User: The target is a DUF1806 domain-containing protein from Bacillaceae.

Target sequence: MQKLELSAVQDALQNFIDQTVYLHLETTNGAYANHFNEKVMTVNAFIRNTKVNISRATVTGKSPYRVGLKLDEGWVVAEGLTDFEIDDENRLLLAGHNEEGKLAIALQLSHTPF

Starting nanobody: EVQLVESGGGLVQPGGSLRLSCAASGRTSSILTMAWFRQAPGQEREFVAGIHRFGDNPLYADSVRGRFTNSRDNSKNTLYLQMNSLRAEDTAVYYCAASRFILITGIPEEEDFRYWGQGTLVTVSS

In silico complex, binder last:
Amino acid sequence: MQKLELSAVQDALQNFIDQTVYLHLETTNGAYANHFNEKVMTVNAFIRNTKVNISRATVTGKSPYRVGLKLDEGWVVAEGLTDFEIDDENRLLLAGHNEEGKLAIALQLSHTPF
Amino acid sequence: EVQLVESGGGLVQPGGSLRLSCAASGRTSSILTMAWFRQAPGQEREFVAGIHRFGDNPLYADSVRGRFTNSRDNSKNTLYLQMNSLRAEDTAVYYCAASRFILITGIPEEEDFRYWGQGTLVTVSS
């Protein structure tokens, strides 16, 4: 992945608007946080391989960045994003690393199922 | 398509070590997470170890943590599992699996992986 570039990500997001696309979003304070420190509760949330229709998509901020995706009836929002990649299938991969350098959030968009 | 081929299984004594390899070929650029699963006779297939493409959040099942090390050689598209301090309960067929998205949370499930190898047998017996 490379460091997130606001204009590049905004341009890439346009390719996912007004069509059915697949969404992947995961966030964690550590996959095994409680295992390494019993005083720390593991906190995870994810949405995997889910079909959505996006009417508007924006990236804002200065590292870390925020992405908002407007759906038919609501929003999907991811903050803490620091890196991006567009792969050879034109999938958009966005990621954020915590202060220890570990991956804490991933937001992915694809035109085909993951 | 992606093809996964495991190797390195065999017979080993308790306390011994073994290194498994998984060679990936085909459209490997779409692969974002690779993992090892294992299945003992009469048991469900269970997650052992996983590593995503960036290698900074390796995941291990509790039963193998501290004994097994998962690593990836991107230049050879090969996943390795170094298994140390082997025990009889580690006896199983070990499968390589690959996913098209990054897995960073929870224990990975079989349904999270689109591609599977044929497996390699590891027997730990005195």

All structures and binding changes here are computed predictions, not measurements.

The first step swaps L to V at position 59 of the binder, where leucine rests against target Y32. Might this variant bind more poorly?

Expert: No; predicted binding is similar. Valine still reaches Y32, so the smaller side chain seems sufficient. The starting design remains the template, meaning the best design so far.

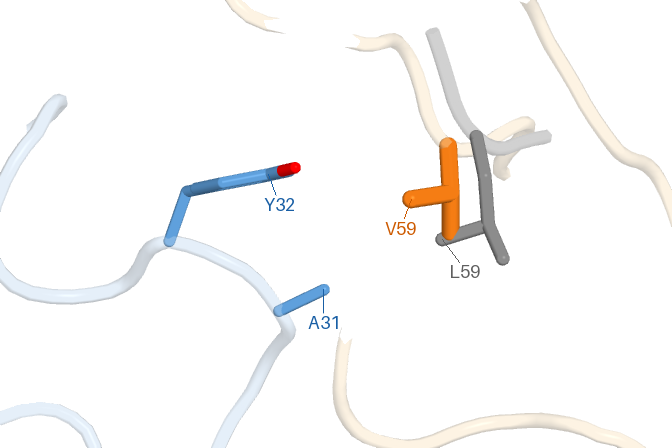
L to V at position 59 near target A31 and Y32, with the old side chain gray, the new one orange and target residues blue. The close-ups each come from a single predicted structure, whose polar contacts are dashed; the text counts only contacts that most of the models share.

User: Next come R to S at position 100, I to K at 102 and T to V at 105, all in CDR3. The old residues contact target E89, R91 and F114; H24, L103 and Q108; and E26, T27, T28, N44 and R48, respectively. Is an improvement predicted?

Expert: No, a predicted step backward, with no reliable binding pose. Lysine's charge may suit the surroundings of target L103 poorly, but no swap is isolated.

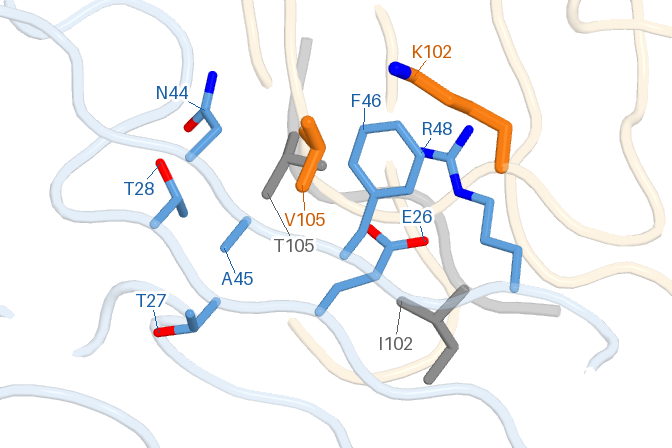
T to V at position 105 and I to K at 102, with target E26, N44 and R48.

User: Binder L103 lies against target R48. Claim: L to I at position 103 makes a better binder. Agree or disagree?

Expert: Agree, it should bind better, and it becomes the template. Isoleucine keeps the R48 contact, while binder D56 now meets target K102. Branching near the backbone may steady the loop, though the contacts leave the cause unclear.

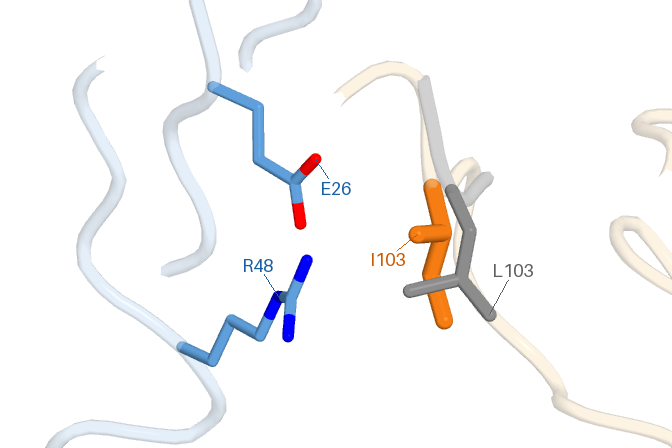
L to I at position 103, with target E26 and R48.

User: Binder I102 touches target L93 and A106, and its backbone hydrogen-bonds to H24 and Q108. Will binding be less tight after I to P at position 102?

Expert: Yes, less tight in the prediction. Proline contacts target H24 and L93 but loses A106 and the Q108 bond, plausibly because it has no backbone NH to donate.

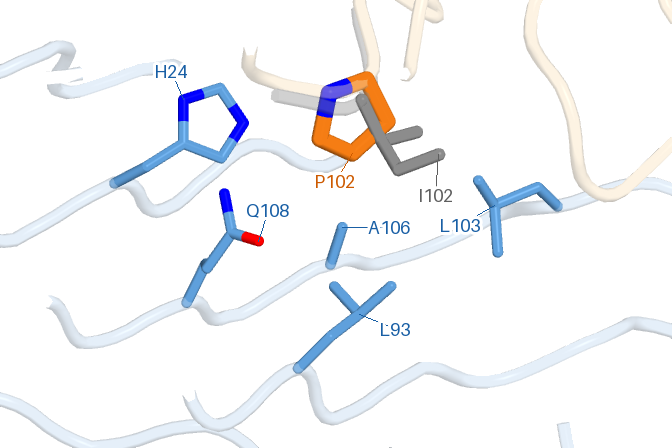
I to P at position 102, with target H24, L93 and Q108.

User: Is D to F at position 56, where the CDR2 aspartate leans on target K102, expected to increase affinity?

Expert: No; a decrease is expected, and the pose becomes uncertain. A bulky ring may suit the lysine's neighborhood less than a small acid does.

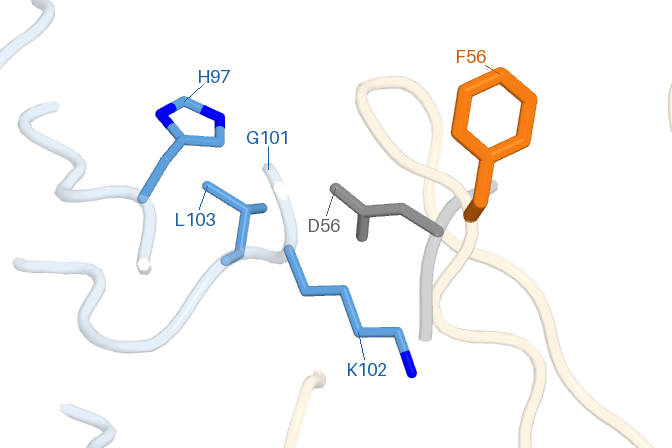
D to F at position 56, with target H97 and K102.

User: Consider F to R at position 54, N to S at 57 and F to E at 101. On the target, the first touches M1, the second grazes T28, A31 and L103, and the third meets H24, R48 and F114. Might binding be poorer?

Expert: No; it should be similar, so the template stays. Binder R54 hydrogen-bonds to target H97 and G101, and binder E101 to H24 and N49. These gains may be offset by two lost backbone bonds to target R91.

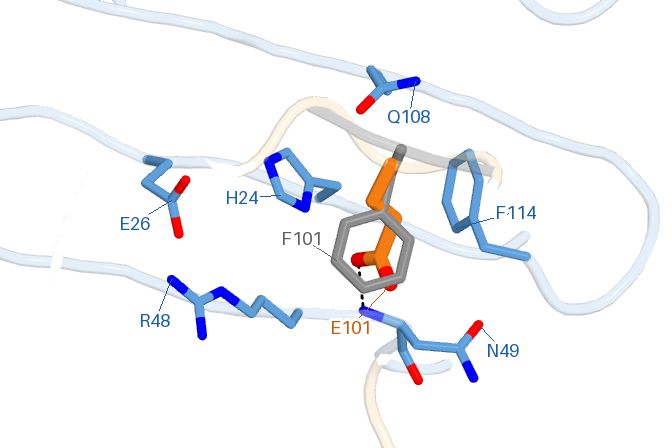
F to E at position 101, with target H24, N49 and F114.

User: Now take D to F at position 56, L to I at 59, T to N at 105 and D to F at 112. In order, the originals touch target K102, skim A31 and Y32, hydrogen-bond to E26 and R48, and form a salt bridge with R48. Is this predicted to improve on the template?

Expert: No, predicted binding is far worse, and no dependable pose emerges. Binder F56 is already unfavorable alone, and removing the salt bridge may add to the damage.

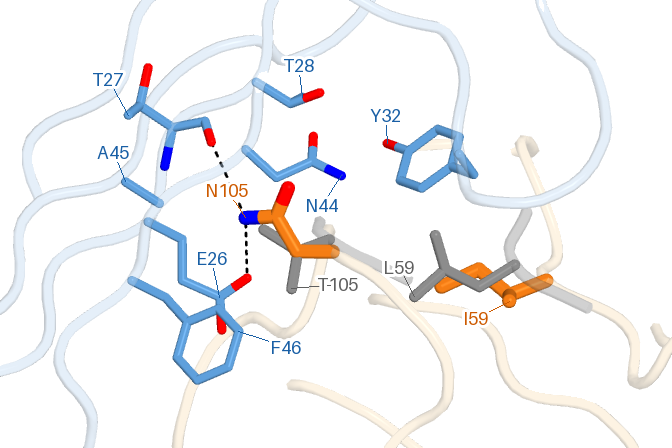
T to N at position 105 and L to I at 59, with target E26, Y32 and N44.

User: Binder N57 only brushes target T28, A31 and L103. Claim: N to T at position 57 improves binding. Agree or disagree?

Expert: Disagree; the prediction is about equal. Threonine hydrogen-bonds to target K102, perhaps gaining little over bonding to water. The swap is not kept.

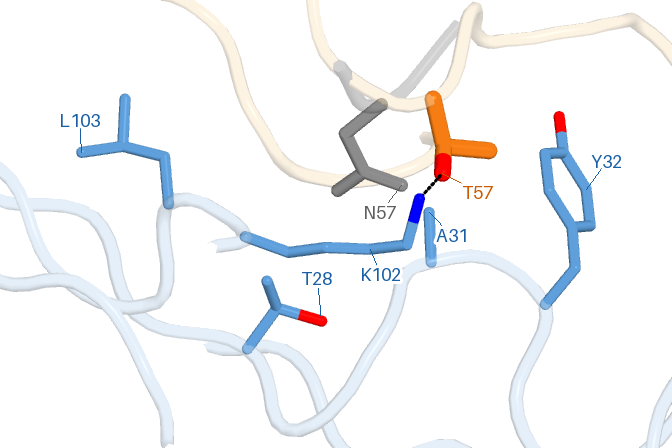
N to T at position 57, with target A31, K102 and L103.

User: In CDR1, L32 scarcely reaches target Q108. Will the target be held less tightly after L to F at position 32?

Expert: No, about as tightly, as modelled. The ring reaches target L93, but two backbone bonds to target R91 disappear, possibly cancelling the benefit. The template stays.

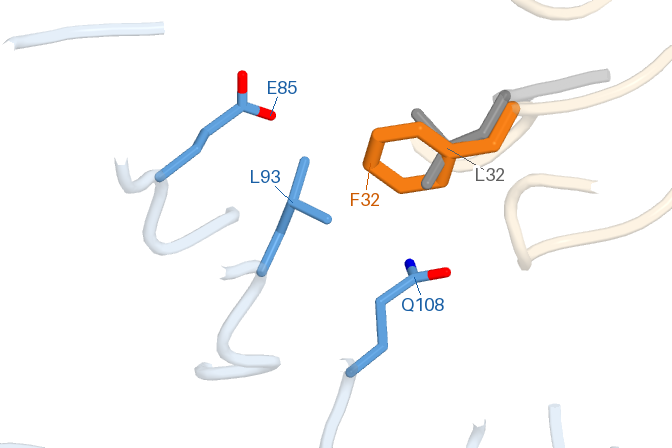
L to F at position 32, with target L93 and Q108.

User: Binder R114 hydrogen-bonds to the backbone of target P113 and F114. Should R to N at position 114 increase affinity?

Expert: No; a decrease is expected. Asparagine keeps only the F114 bond, probably lacking the reach to hold both residues at the target's end.

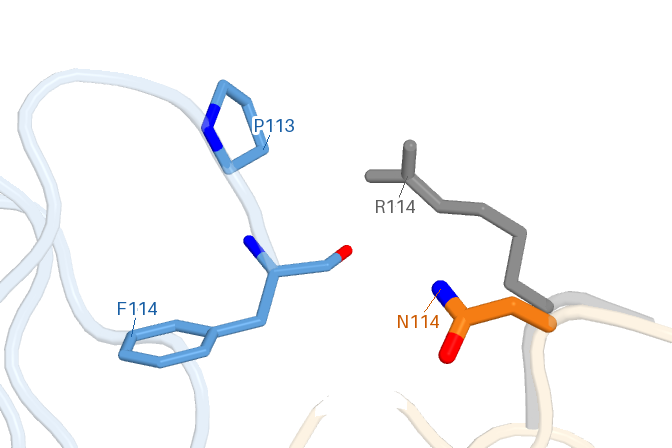
R to N at position 114, with target P113 and F114.

User: This step combines S to G at position 29, R to S at 100 and D to E at 112. The serine grazes target D88, while the arginine and aspartate form salt bridges with target E89 and R48. Might binding suffer?

Expert: Yes, poorer binding is expected. Binder E112 keeps its bridge, while S100 bonds to target R91 and Q108 but gives up E89 and F114. Framework contacts with target Y32 also vanish. Reduced packing may contribute.

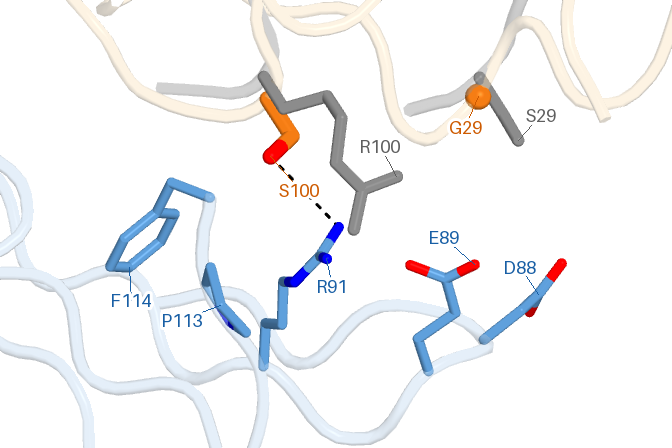
R to S at position 100 and S to G at 29, with target D88, E89 and R91.

User: Take F to I at position 54, I to V at 102 and I to Y at 103. The originals touch target M1; L93 and A106; and R48, respectively. Is an improvement predicted?

Expert: No, a setback is predicted. Binder I54 gains contacts and Y103 retains target R48, but V102 loses target L93, and binder S30, H52 and D56 lose contacts too. This mixed picture singles out no swap.

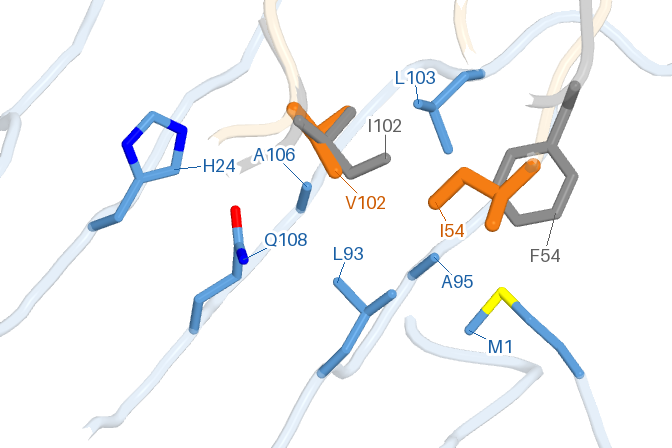
I to V at position 102 and F to I at 54, with target M1, L93 and A106.

User: Next are S to G at position 30, F to W at 54, F to D at 101 and D to Y at 112. The old residues meet target R91; M1; H24, R48 and F114; and R48, respectively. Claim: this variant binds better. Agree or disagree?

Expert: Disagree; it is predicted to bind worse. Binder W54 adds contacts, but D101 no longer touches target R48, and Y112 lies against it without a salt bridge. A looser hold on that arginine is one possible cause.

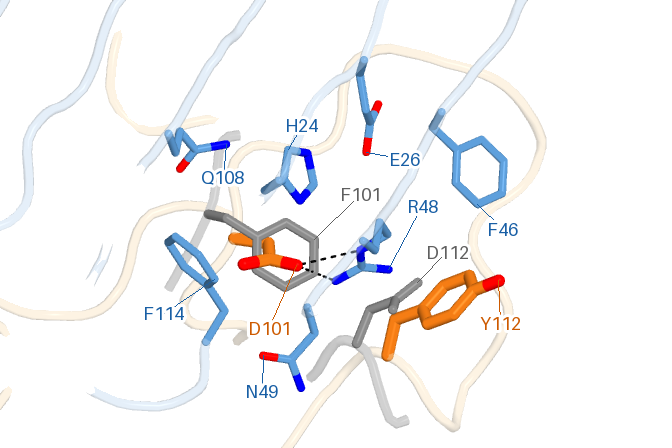
F to D at position 101 and D to Y at 112, with target H24, R48 and F114.

User: Binder R100 pairs with target E89 but sits near positive R91, binder F101 covers target H24, R48 and F114, and binder T105 hydrogen-bonds to target E26 and R48. Will binding loosen after R to H at position 100, F to L at 101 and T to V at 105?

Expert: No, it is predicted to tighten, and this becomes the template. H100 bonds to target R91 and Q108, and L101 touches target H24, N49 and F114. V105 bonds to E26 and R48 through its backbone and nestles against target T28, Y32, N44 and F46. Less charge repulsion and more nonpolar packing may both help, though the credit cannot be divided.

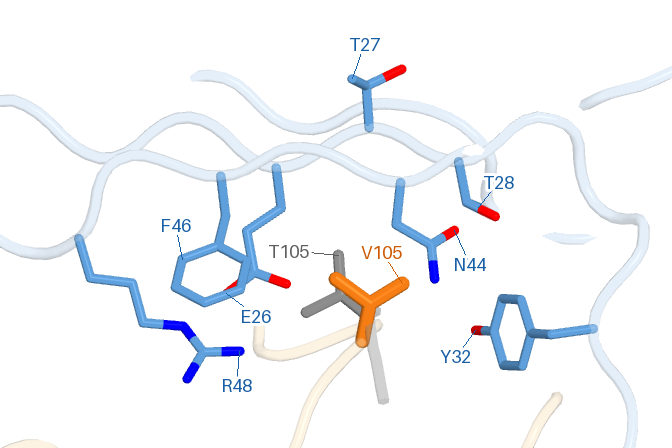
T to V at position 105, with target T28, Y32, N44 and F46.

User: Binder D56 contacts target K102 and L103, binder N57 bonds to target Y32, and binder I102 fits against target L93, A106 and Q108. Are D to E at position 56, N to Y at 57 and I to S at 102 expected to raise affinity?

Expert: No; a large decrease is expected. E56 hardly makes contact, Y57 leaves Y32 for target A31, K102 and L103, and S102 keeps its backbone bonds but none of its packing. Leaving that hydrophobic patch uncovered is probably costly.

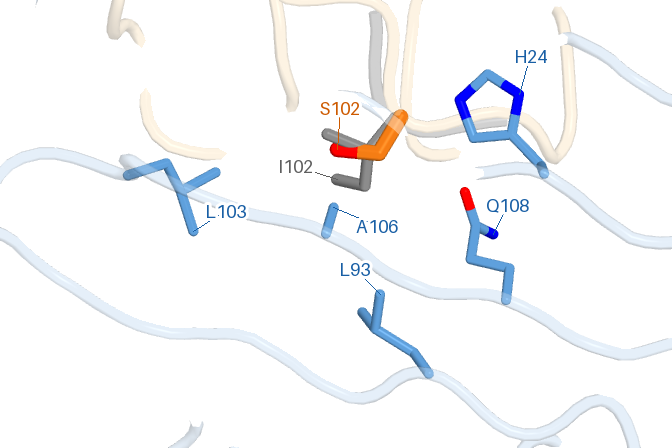
I to S at position 102, with target L93, A106 and Q108.

User: Consider H to N at position 100, D to E at 112 and R to A at 114. The histidine engages target R91, Q108 and F114, the aspartate pairs with target R48, and the arginine now lies near R91. Might this bind more poorly?

Expert: Yes, far poorer binding is expected. The salt bridge survives, but binder N100 loses target F114 and the hydrogen bond to R91, while A114 makes no stable contact. The smaller side chains may leave the target's end poorly supported.

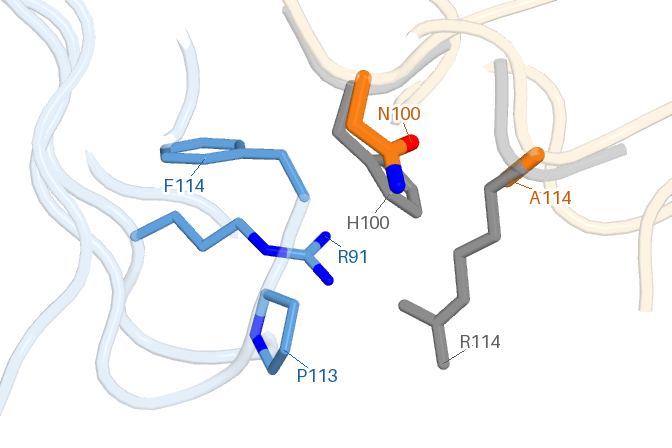
H to N at position 100 and R to A at 114, with target R91, P113 and F114.

User: Now come R to G at position 53, I to V at 104 and P to T at 108. In order, the originals form a salt bridge with target E85, press on E26 and L103, and graze R48. Is this predicted to beat the template?

Expert: No, it is predicted to fall behind. Binder G53 loses the bridge, V104 trades target L103 for T28, and T108 stays peripheral. The missing charge pair and altered packing are both plausible causes.

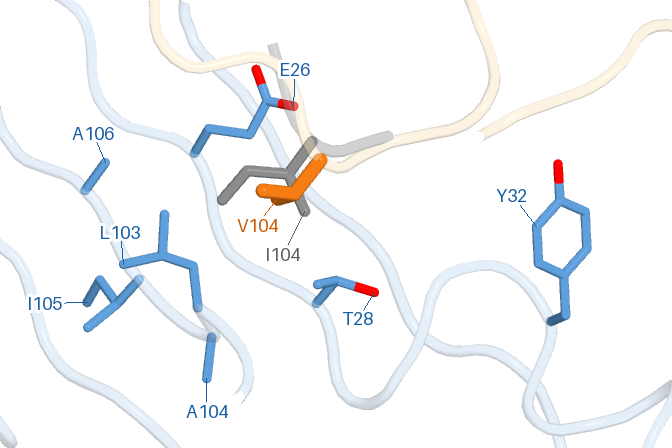
I to V at position 104, with target E26, T28 and L103.

User: Binder R27 pairs with target D88 and E89, binder I102 covers target L93, A106 and Q108, and binder I103 skims target E26 and R48. Claim: R to Y at position 27, I to A at 102 and I to M at 103 improve binding. Agree or disagree?

Expert: Disagree; computed binding is worse. Y27 touches D88 without salt bridges, M103 meets R48, and A102 retains only backbone bonds. As with serine, lost packing at position 102 is a likely contributor.

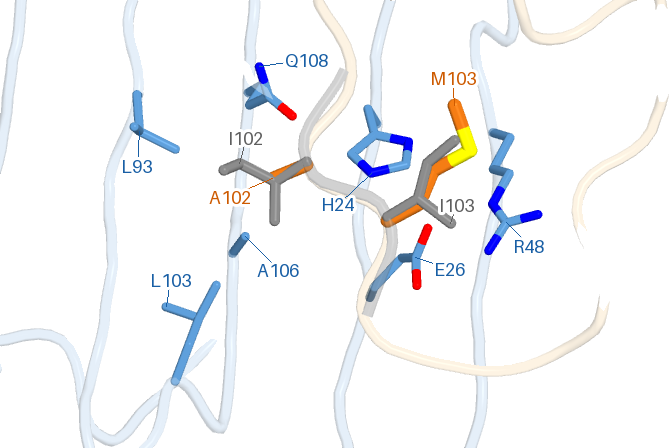
I to A at position 102 and I to M at 103, with target R48, L93 and A106.

User: Take R to H at position 27, L to I at 32, I to V at 102 and P to Q at 108. Binder R27 and I102 start with those same contacts, while L32 brushes target L93 and Q108, and P108 brushes target R48. Is affinity expected to rise?

Expert: Yes, an increase is expected, making this the template. V102 preserves the backbone bonds and packing, H27 loses the salt bridges, and binder I32 and Q108 remain marginal. Binder F54, L59 and I104 gain contacts with target L93, Y32 and T28, respectively. The loops may settle better, but the swapped residues' own contacts do not explain the gain.

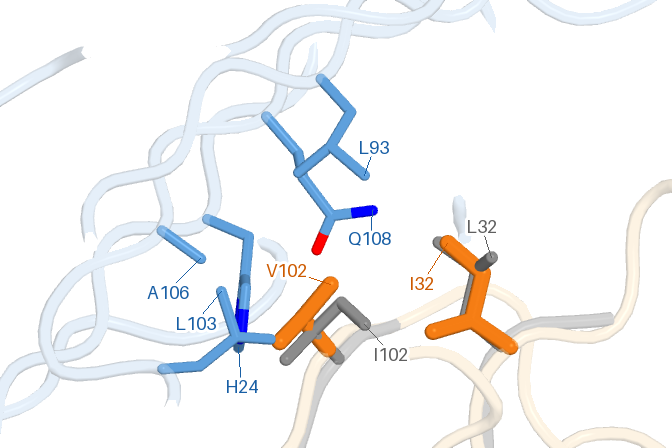
I to V at position 102 and L to I at 32, with target L93, A106 and Q108.

User: Which design is best overall, and what does this target want?

Expert: The best is that latest template: EVQLVESGGGLVQPGGSLRLSCAASGHTSSIITMAWFRQAPGQEREFVAGIHRFGDNPLYADSVRGRFTNSRDNSKNTLYLQMNSLRAEDTAVYYCAASHLVIIVGIQEEEDFRYWGQGTLVTVSS

It carries H27, I32, H100, L101, V102, I103, V105 and Q108. It is predicted to bind far better than the start, with moderate confidence in the interface.

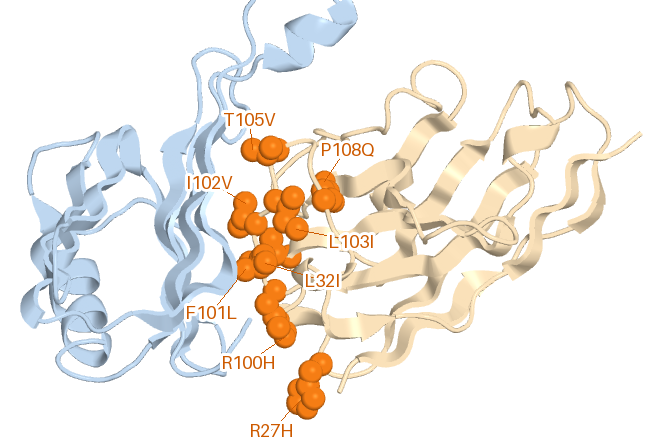
The final complex, with the target pale blue, the binder pale orange and side chains that differ from the start as orange spheres.

The predictions favor a CDR3 whose backbone bonds to target H24, E26 and Q108, with branched nonpolar side chains at binder positions 102 to 105. At 102, isoleucine or valine can cover target L93 and A106. Histidine at 100 beside target R91, leucine at 101 and valine at 105 are favored as a group.

Around this core, the best design keeps salt bridges from binder R53 to target E85 and from binder D112 to target R48. Its aromatic F54 covers target M1, L93 and L103, and its long R114 reaches the target's end. The salt bridges from binder position 27 appear dispensable, and the single swaps at 32, 57 and 59 change little.

The predictions disfavor proline at 102, phenylalanine at 56 and asparagine at 114, each on its own. With less certainty, because the evidence comes from combined swaps, they also disfavor tiny or charged residues at 102, small polar ones at 100 and aromatic ones at 112.